# Fitting a helical minibinder to a DUF4365 protein

An arginine on one strand of the target, a DUF4365 domain-containing protein, offers a binder both a positive charge to pair with and a long side chain to lie against. Neighboring strands and a proline-rich loop make up much of the remaining site.

Target sequence: MALAQPESGGLPPQRTAPTRGSLATTACMETLQVGYLHAVAAAAGCSLSQPFPDNGIDWHVSHSAPGHTVDDEVTIKVQLKCTYQIPPRPPGSAFSFTLDNDHLVKLARTPVSVHKILVVMLVPRAQEDWLRASHDRLDLRHCCYWINLAGHPVTGRRRTTVRIPTARIFDDRALCEIMTRVGVGGRP

Starting minibinder, 68 residues: MSLYGRLTEAEYWRYADEAADANFDLDEYQKAARRESSEARRRSLLRQAERAMRRLRRAKRIIEEAYE

Co-folded model of the target and the binder:
């Protein structure tokens, strides 16, 4: 019986876990999500900025295109949130996410001069599962999802749970569609 | 079996929302404990984080068991 060829078509077996740096895991997750945002913005042809002084939670995404009617360049604000604790089997196309009142008030305000969306990243619990690269692909786990909470009831409670649709994957197509709607006077 | 397993839709979302709330509390208590200089206050915050973690795990287990 001839010896079978080594398995050569997949990624090599995982080696002993590397020594990771000391940056706090929560800071690492936030940084991972900022990387995801940069990749999506780049693929959508959008620029990114942060306000000065920086409050750490607001990103601005800008888009210019000849089809815009309200301005040649339009901008939205993006609130980033991430978690590794989503319940194991959300049914249908949604998951529950809890926001403090301060964030909800800002996201729910209408009318506004600058529209805001919430972007939630679902992240694996184990840091070694966050990123896998090969010669032709970079995988970032798992995904960001977005929602426009404008007009959501604000009751003064300390926190509020919202439902995030899983059909609203935050990718370059979604971002382009959002910015096009805003560019003609619509909402995200 | 329904989309929600052995739970009603209302029960499923009650536990899903409870898990989301517990996760929020866990994160907040852990953040507060990292910033706290008083050892006694830090221990109290970590105990609250531990209680939030137990709430989270219970809600997730209930949902998981609904599909077994």
């Amino acid at each position: 019986m001839a010896l079978a060829q080594p398995e050569s078509g997949g990624l090599p077996p995982q080696r002993t876990a590397p020594t990771r740096g000391s940056l706090a895991t929560t800071a690492c997750m936030e940084t991972l999500q900022v990387g995801y945002l940069h990749a999506v913005a780049a693929a959508a042809g959008c620029s990114l900025s942060q306000p000065f002084p920086d409050n750490g939670i607001d990103w601005h995404v800008s888009h210019s295109a000849p089809g815009h009617t309200v301005d040649d360049e339009v901008t939205i604000k993006v609130q980033l949130k991430c978690t590794y604790q989503i319940p194991p089997r959300p049914p249908g196309s949604a998951f529950s996410f809890t926001l403090d009142n301060d964030h909800l008030v800002k996201l729910a305000r209408t009318p506004v001069s600058v529209h805001k969306i919430l972007v939630v990243m679902l992240v694996p619990r184990a840091q070694e599962d966050w990123l896998r690269a090969s010669h032709d692909r970079l995988d970032l786990r798992h995904c960001c999802y977005w929602i426009n909470l404008a007009g959501h009831p604000v009751t003064g409670r300390r926190r509020t749970t919202v439902r995030i649709p899983t059909a609203r994957i935050f990718d370059d197509r979604a971002l382009c569609e959002i910015m096009t709607r805003v560019g003609v006077g619509g909402r995200p | 079996m329904s989309l929600y397993g052995r739970l009603t839709e209302a029960e499923y979302w009650r536990y899903a929302d409870e898990a989301a709330d517990a996760n929020f509390d866990l994160d907040e208590y852990q953040k507060a404990a990292r910033r706290e200089s008083s050892e006694a206050r830090r221990r109290s915050l970590l105990r609250q984080a531990e209680r939030a973690m137990r709430r989270l795990r219970r809600a997730k287990r209930i949902i998981e068991e609904a599909y077994e």

All structures and outcomes here are computed rather than measured, so read every effect on binding as a prediction. Each step edits the reference, meaning the best design so far, and a variant replaces the reference only if it ranks higher. Target residues are labelled as such, and all others belong to the binder.

## The first helix against the strands

Step 1. A16, on the first helix, only grazes target S96. With A16Q, does the binder become less sticky toward the target?

Result: Yes, it is predicted to be far less sticky. No reliable bound arrangement emerges, so there are no new contacts to explain the loss.

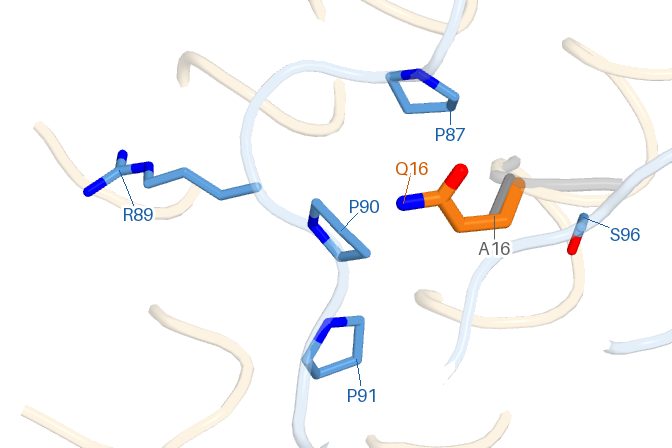
A16Q overlaid on the earlier pose near target P87, P90 and S96, with the old side chain gray, the new one orange and target residues blue. Only one of the repeated predictions is pictured each time, with dashes for its possible hydrogen bonds; the text goes by what most predictions agree on, which may be fewer bonds.

Step 2. A16 skims target S96, L56 rests on target Q85, and Y67 lies against target R89. Do A16F, L56S and Y67E make this a weaker binder?

Result: Yes, much weaker by prediction, with no dependable placement. Crowding at 16 or lost packing at 56 and 67 could be responsible.

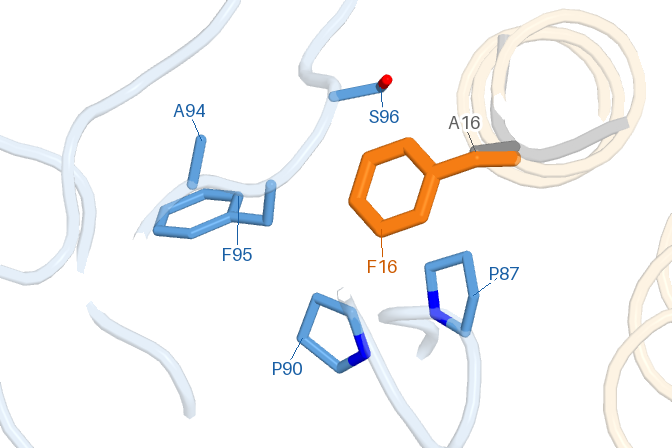
A16F overlaid on the earlier pose near target A94, F95 and S96.

Step 3. D21 forms a salt bridge with target R159 and hydrogen-bonds to target T98 and T161. Would swapping in D21Q be an upgrade?

Result: No, it is a large predicted downgrade, and the binder's position becomes uncertain. Glutamine is neutral and longer than aspartate, so it probably sacrifices the charge pairing and disturbs the hydrogen-bond geometry.

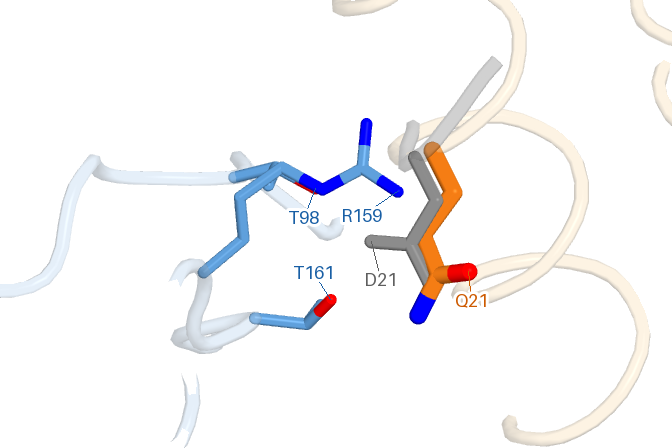
D21Q beside target T98, R159 and T161.

Step 4. F24 lies across target T98, D100 and R159. Is F24I expected to increase affinity?

Result: No, a large decrease is expected, and no trustworthy complex forms. Short, branched isoleucine may be unable to cover the surface that a flat ring spans.

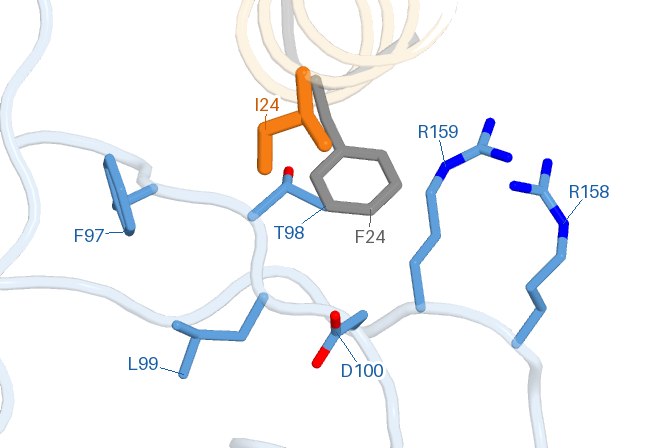
F24I overlaid on the earlier pose near target T98, D100 and R159.

Step 5. The reference is still the starting design, with A16 brushing target S96. What is the expected binding outcome of A16N?

Result: Binding is likely improved, and this variant becomes the reference. N16 hydrogen-bonds to the backbone of target S96, which alanine's methyl group cannot do. The binder shifts: Y12 and N23 gain bonds to the target backbone at A94 and Y84, respectively, while A20 and D21 lose backbone bonds to target T98. The new polar anchors plausibly outweigh those losses.

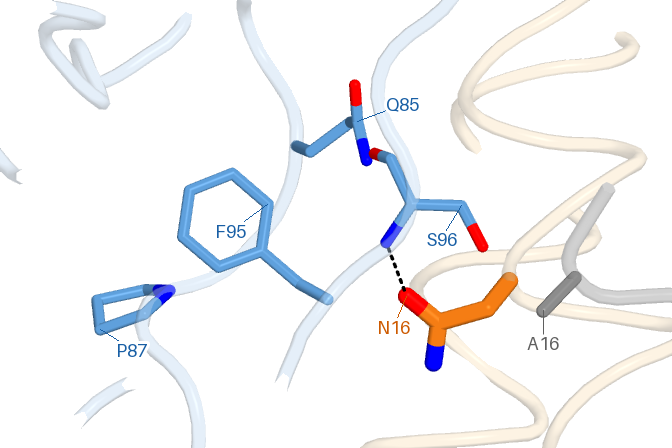
A16N beside target Q85, F95 and S96.

## The strand contacts and their flanks

Step 6. E28, farther along the first helix, makes no lasting contact with the target. Compared with the reference, does E28Q improve binding?

Result: No, predicted binding declines sharply, and the binder cannot be placed reliably. The contacts do not explain this.

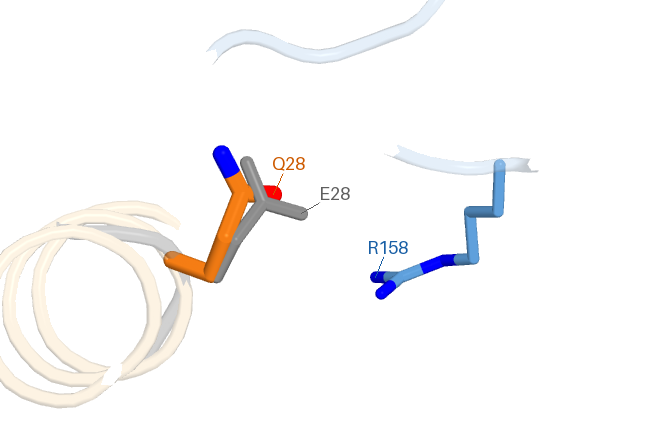
E28Q overlaid on the earlier pose near target R158.

Step 7. N16 bonds to the backbone of target S96, E28 has no steady partner, and R57 on the second helix presses against the similarly charged target R125. With N16Q, E28H and R57D, does the binder become less sticky?

Result: No, it is predicted to be stickier, and all three edits carry forward. Q16 keeps the backbone bond and leans on target F95, H28 has no lasting contact, and D57 forms a salt bridge with target R125. Elsewhere, K31 leaves the like charge of target K81 and pairs with target E30, while I63 loses contact with target I86.

Turning repulsion into attraction is a plausible reason, but no edit is isolated. Glutamine at 16 fares badly in step 1, so its effect apparently depends on the surrounding design.

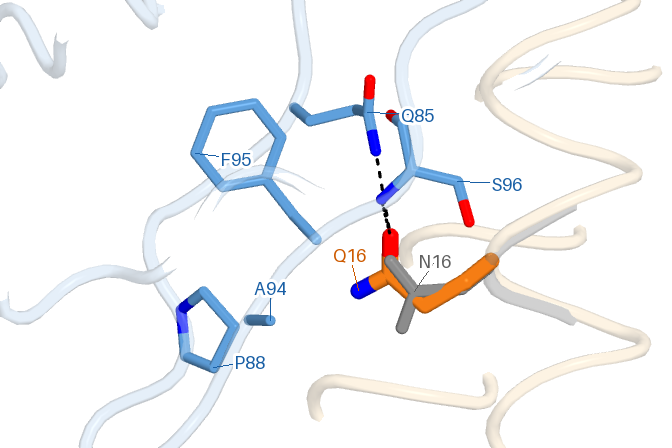
N16Q beside target A94, F95 and S96.

Step 8. Y12 hydrogen-bonds to the backbone of target A94, and D57 pairs with target R125. Do Y12F and D57L weaken the binder?

Result: Yes, modelled binding is far weaker, with no credible bound arrangement. Phenylalanine lacks tyrosine's hydroxyl and leucine lacks aspartate's charge, so either loss, or both, may be the cause.

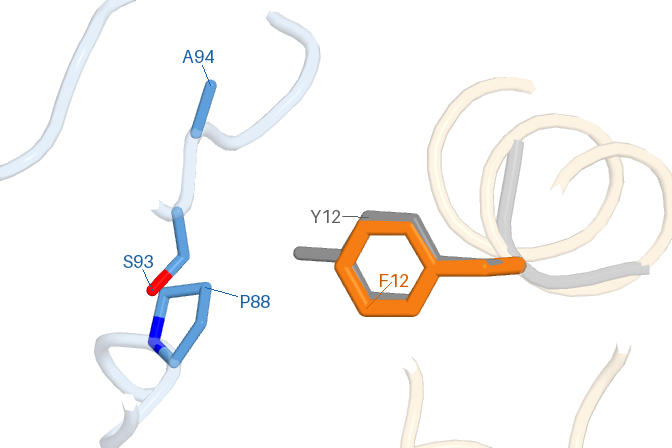
Y12F overlaid on the earlier pose near target P88, S93 and A94.

Step 9. L3, in the opening loop, touches target G92 and S93. A20 sits on target S96 and F97, and F24 covers target T98, L99, D100 and R159. Suppose L3P, A20G and F24A are swapped in. Would that be an upgrade?

Result: No, it is a predicted downgrade. P3 only brushes target P91 and S93, and A24 retains just target T98 and R159. G20 and D21 gain backbone hydrogen bonds to target T98, while N23 loses its bond to target Y84. Reduced packing probably outweighs the gains, and glycine may also loosen the helix.

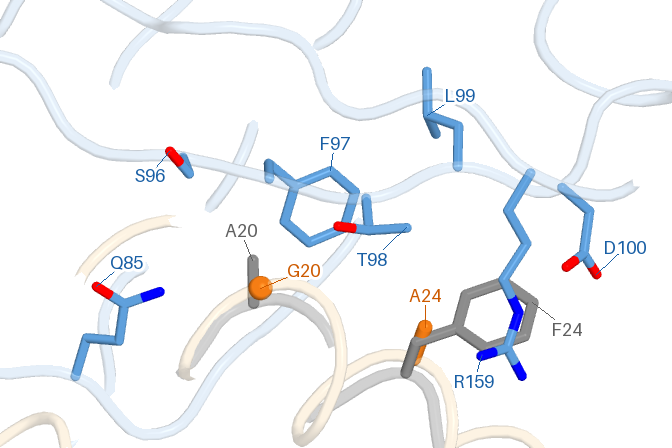
F24A and A20G beside target S96, F97, T98 and R159.

Step 10. Q16 meets target F95 and S96. On the second helix, K60 bonds to the backbone of target Y84 and touches target Q85 and I86, while E64 also rests on target I86. Are Q16K, K60Y and E64Q expected to increase affinity?

Result: No, a steep decrease is expected, and the complex is too uncertain to interpret. A confined charge at 16 or a bulky ring at 60 might disrupt the bonds to the target backbone.

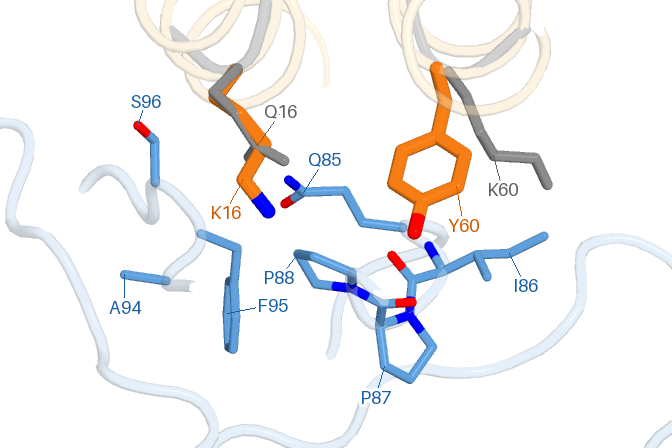
K60Y and Q16K overlaid on the earlier pose near target Q85, I86, F95 and S96.

Step 11. Q16 touches target F95 and bonds to the backbone of target S96, while N23 bonds to target T83 and the backbone of target Y84. What outcome is expected from Q16Y and N23M?

Result: Binding is likely to be severely impaired. Y16 lies against target I86, F95 and S96, and M23 against target Y84, but neither forms a hydrogen bond. Y12 also loses its bond to target A94. Packing seems a poor substitute here, perhaps because it covers polar groups without giving them partners.

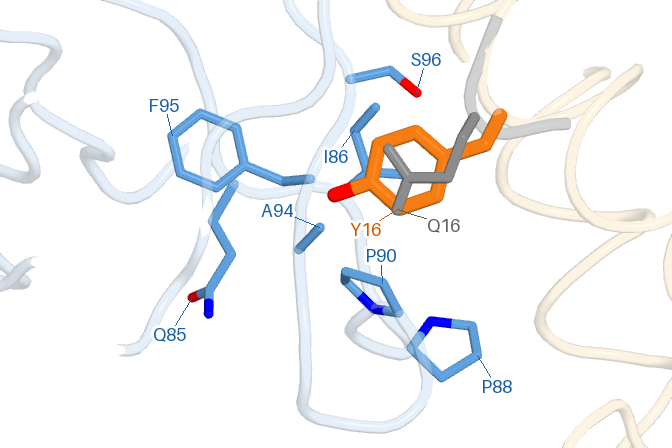
Q16Y beside target I86, F95 and S96.

Step 12. Q16 still contacts target F95 and the backbone of target S96. Compared with the reference, does the Q16S version bind better?

Result: No, predicted binding is on a par, and Q16 stays. S16 gives up the packing against target F95 but hydrogen-bonds to both the backbone and the side chain of target S96. This suggests that a well-placed polar group matters more here than side-chain length.

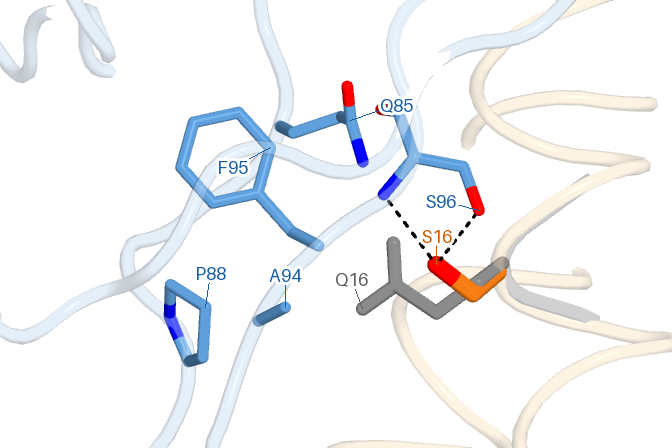
Q16S beside target A94, F95 and S96.

Step 13. W13 spreads over target A94, F95 and R163, and N23 bonds to target T83 and Y84. With W13L and N23E, does the binder become less sticky?

Result: Yes, far less sticky in the prediction, which leaves its placement unresolved. Leucine offers less surface than tryptophan, and charged glutamate cannot donate hydrogen bonds as asparagine does. Either difference could contribute.

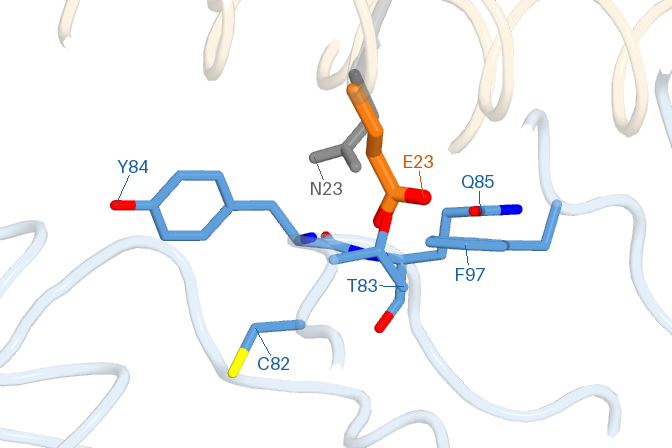
N23E overlaid on the earlier pose near target T83, Y84 and Q85.

## Both helices along the target's loop and strands

Step 14. K60 bonds to the backbone of target Y84 and lies along target Q85 and I86, and E64 touches target I86. Do K60N and E64W make this a weaker binder?

Result: No, a stronger one is predicted, and both edits enter the reference. N60 hydrogen-bonds to the target backbone at Y84 and I86. W64 nestles against target P6, I86 and R89 and makes a backbone hydrogen bond with that arginine, although N23 loses its bond to target Y84. A short amide and a broad ring plausibly suit a loop that offers both exposed backbone and packing surface, but their contributions cannot be separated.

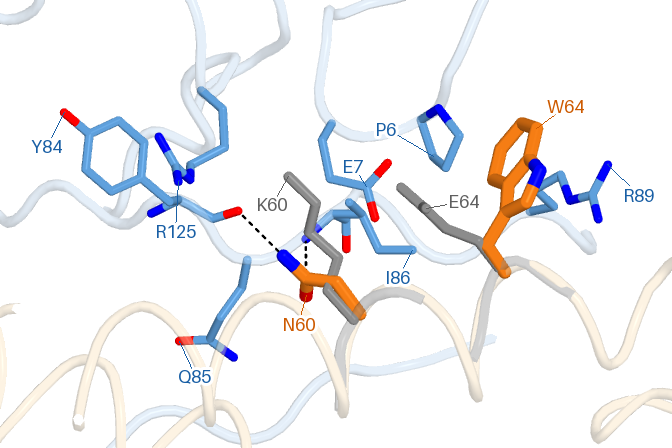
E64W and K60N beside target P6, Y84, I86 and R89.

Step 15. A19, on the first helix, rests against target Q85. Would swapping in A19L be an upgrade?

Result: No, the prediction is more of a wash, so A19 stays. L19 touches the same residue, and Q16 gains a hydrogen bond to it. However, L56 loses target Q85, and N60 loses its bond and packing with target I86. The extra bulk appears merely to trade some contacts for others.

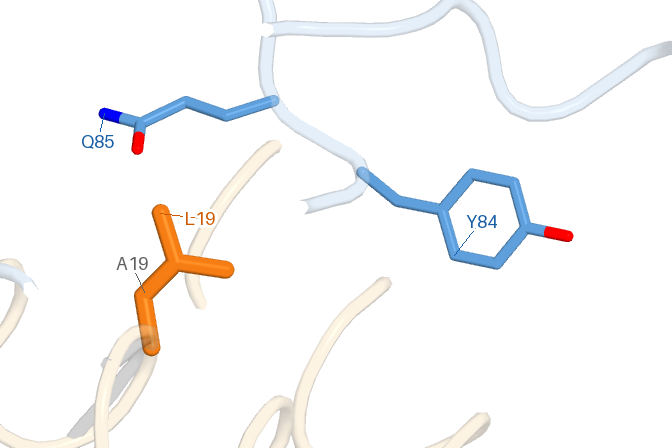
A19L beside target Y84 and Q85.

Step 16. W13 covers target A94, F95 and R163, and D21 pairs with target R159. Are W13Q and D21E expected to increase affinity?

Result: No, a decrease is expected. Q13 hydrogen-bonds to target S96 and R163, E21 keeps the salt bridge and bonds to target T161, and D17 pairs with target R163. Yet position 13 no longer covers target A94 and F95, and W64 loses target P6. The added polar contacts, which must compete with water, probably fail to repay the lost aromatic packing.

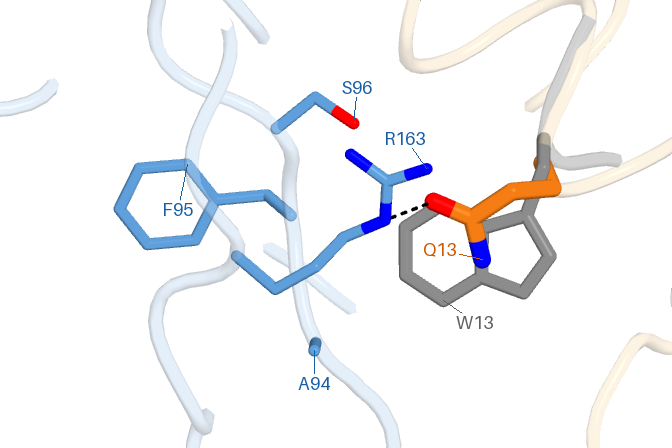
W13Q beside target A94, F95, S96 and R163.

Step 17. D17 hydrogen-bonds to target S96, and L56 sits against target Y84 and Q85. What binding outcome is expected from D17S and L56F?

Result: Binding is likely impaired. S17 scarcely reaches target S96 and T161, while F56 keeps leucine's partners. R34 gains contact with target A24, but D21 loses its salt bridge and N60 its bonds to the target loop. Serine may be too short, or the ring may nudge the helices out of position.

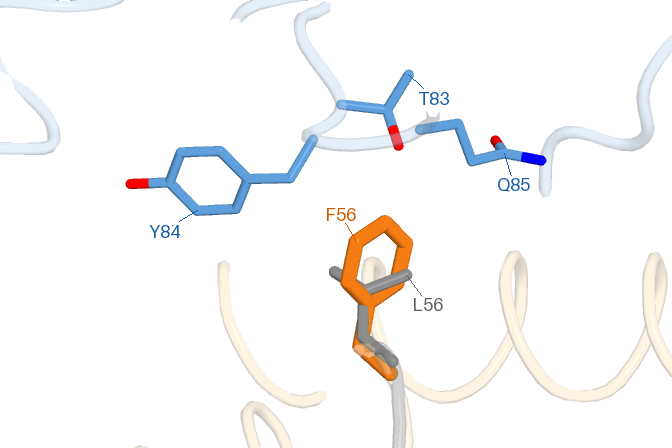
L56F beside target T83, Y84 and Q85.

Step 18. N23 bonds to target T83 and touches target Q85, F24 spans target T98, L99, D100 and R159, and Y67 rests on target R89 and P90. Compared with the reference, do N23W, F24W and Y67L improve binding?

Result: No, computed binding declines. W23 contacts target M29, C82, T83 and Y84 and bonds to the cysteine's backbone. W24 contacts target T98, D100, R158 and R159 and bonds to the aspartate, and D21 now also lies against target R159. Meanwhile L67 moves to target P88 and G92, W64 loses target P6 and its bond to target R89, and Q30 loses target T26. Gains in the middle may come at the expense of both ends of the interface.

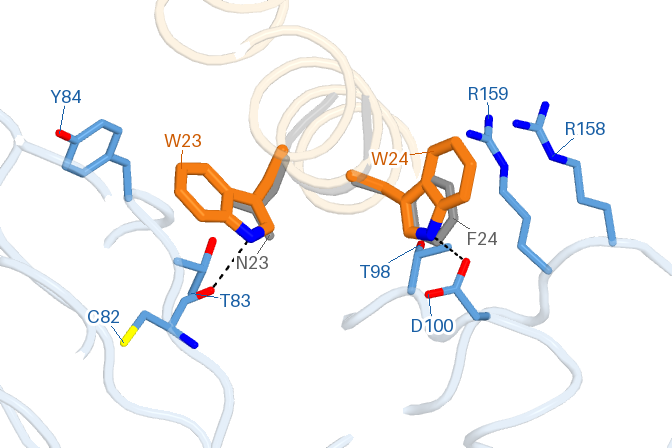
N23W and F24W beside target C82, Y84, D100 and R159.

## The whole interface

The best design is the variant from step 14. It differs from the start by A16Q, E28H, R57D, K60N and E64W, ranks far above it in predicted binding, and has a confidently modelled interface.

Final sequence: MSLYGRLTEAEYWRYQDEAADANFDLDHYQKAARRESSEARRRSLLRQAERAMRRLDRANRIIWEAYE

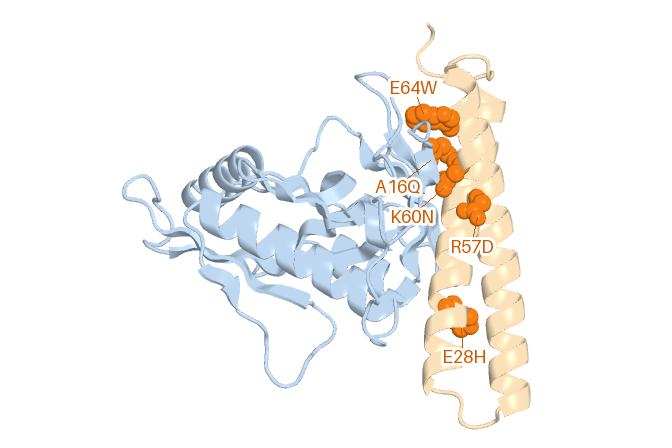
The final complex, with the target pale blue, the binder pale orange and the side chains that differ from the start shown as orange spheres.

Along the target's strands, the predictions favor hydrogen-bonding side chains flanked by aromatic ones. W13 covers target A94, F95 and R163, while F24 covers target T98 through D100 and R159. Y12 reaches the backbone of target A94, D17 bonds to target S96, and N23 bonds to target T83. Position 16 suits a neutral polar residue that bonds to the backbone of target S96: asparagine, serine or, in the right context, glutamine. Alanine suffices at 19 and 20.

Opposite the target's arginines, the predictions favor acids, with D21 and D25 facing target R159 and D57 facing target R125. Along the target loop from Y84 to P90, they favor a short amide at 60 and a broad ring at 64, flanked by L56 and Y67. Single edits support the preferences at 16, 19, 21 and 24, while the rest are inferred from combined edits or modelled contacts.

The predictions disfavor neutralizing D21, shrinking F24 and, for no visible reason, E28Q. Variants also rank lower when they include a ring or lysine at 16, remove the ring at 13, or exchange the polar groups at 12, 23 or 57 for nonpolar surface. Overall, they favor added bulk only where the surrounding hydrogen bonds and charge pairs largely survive it.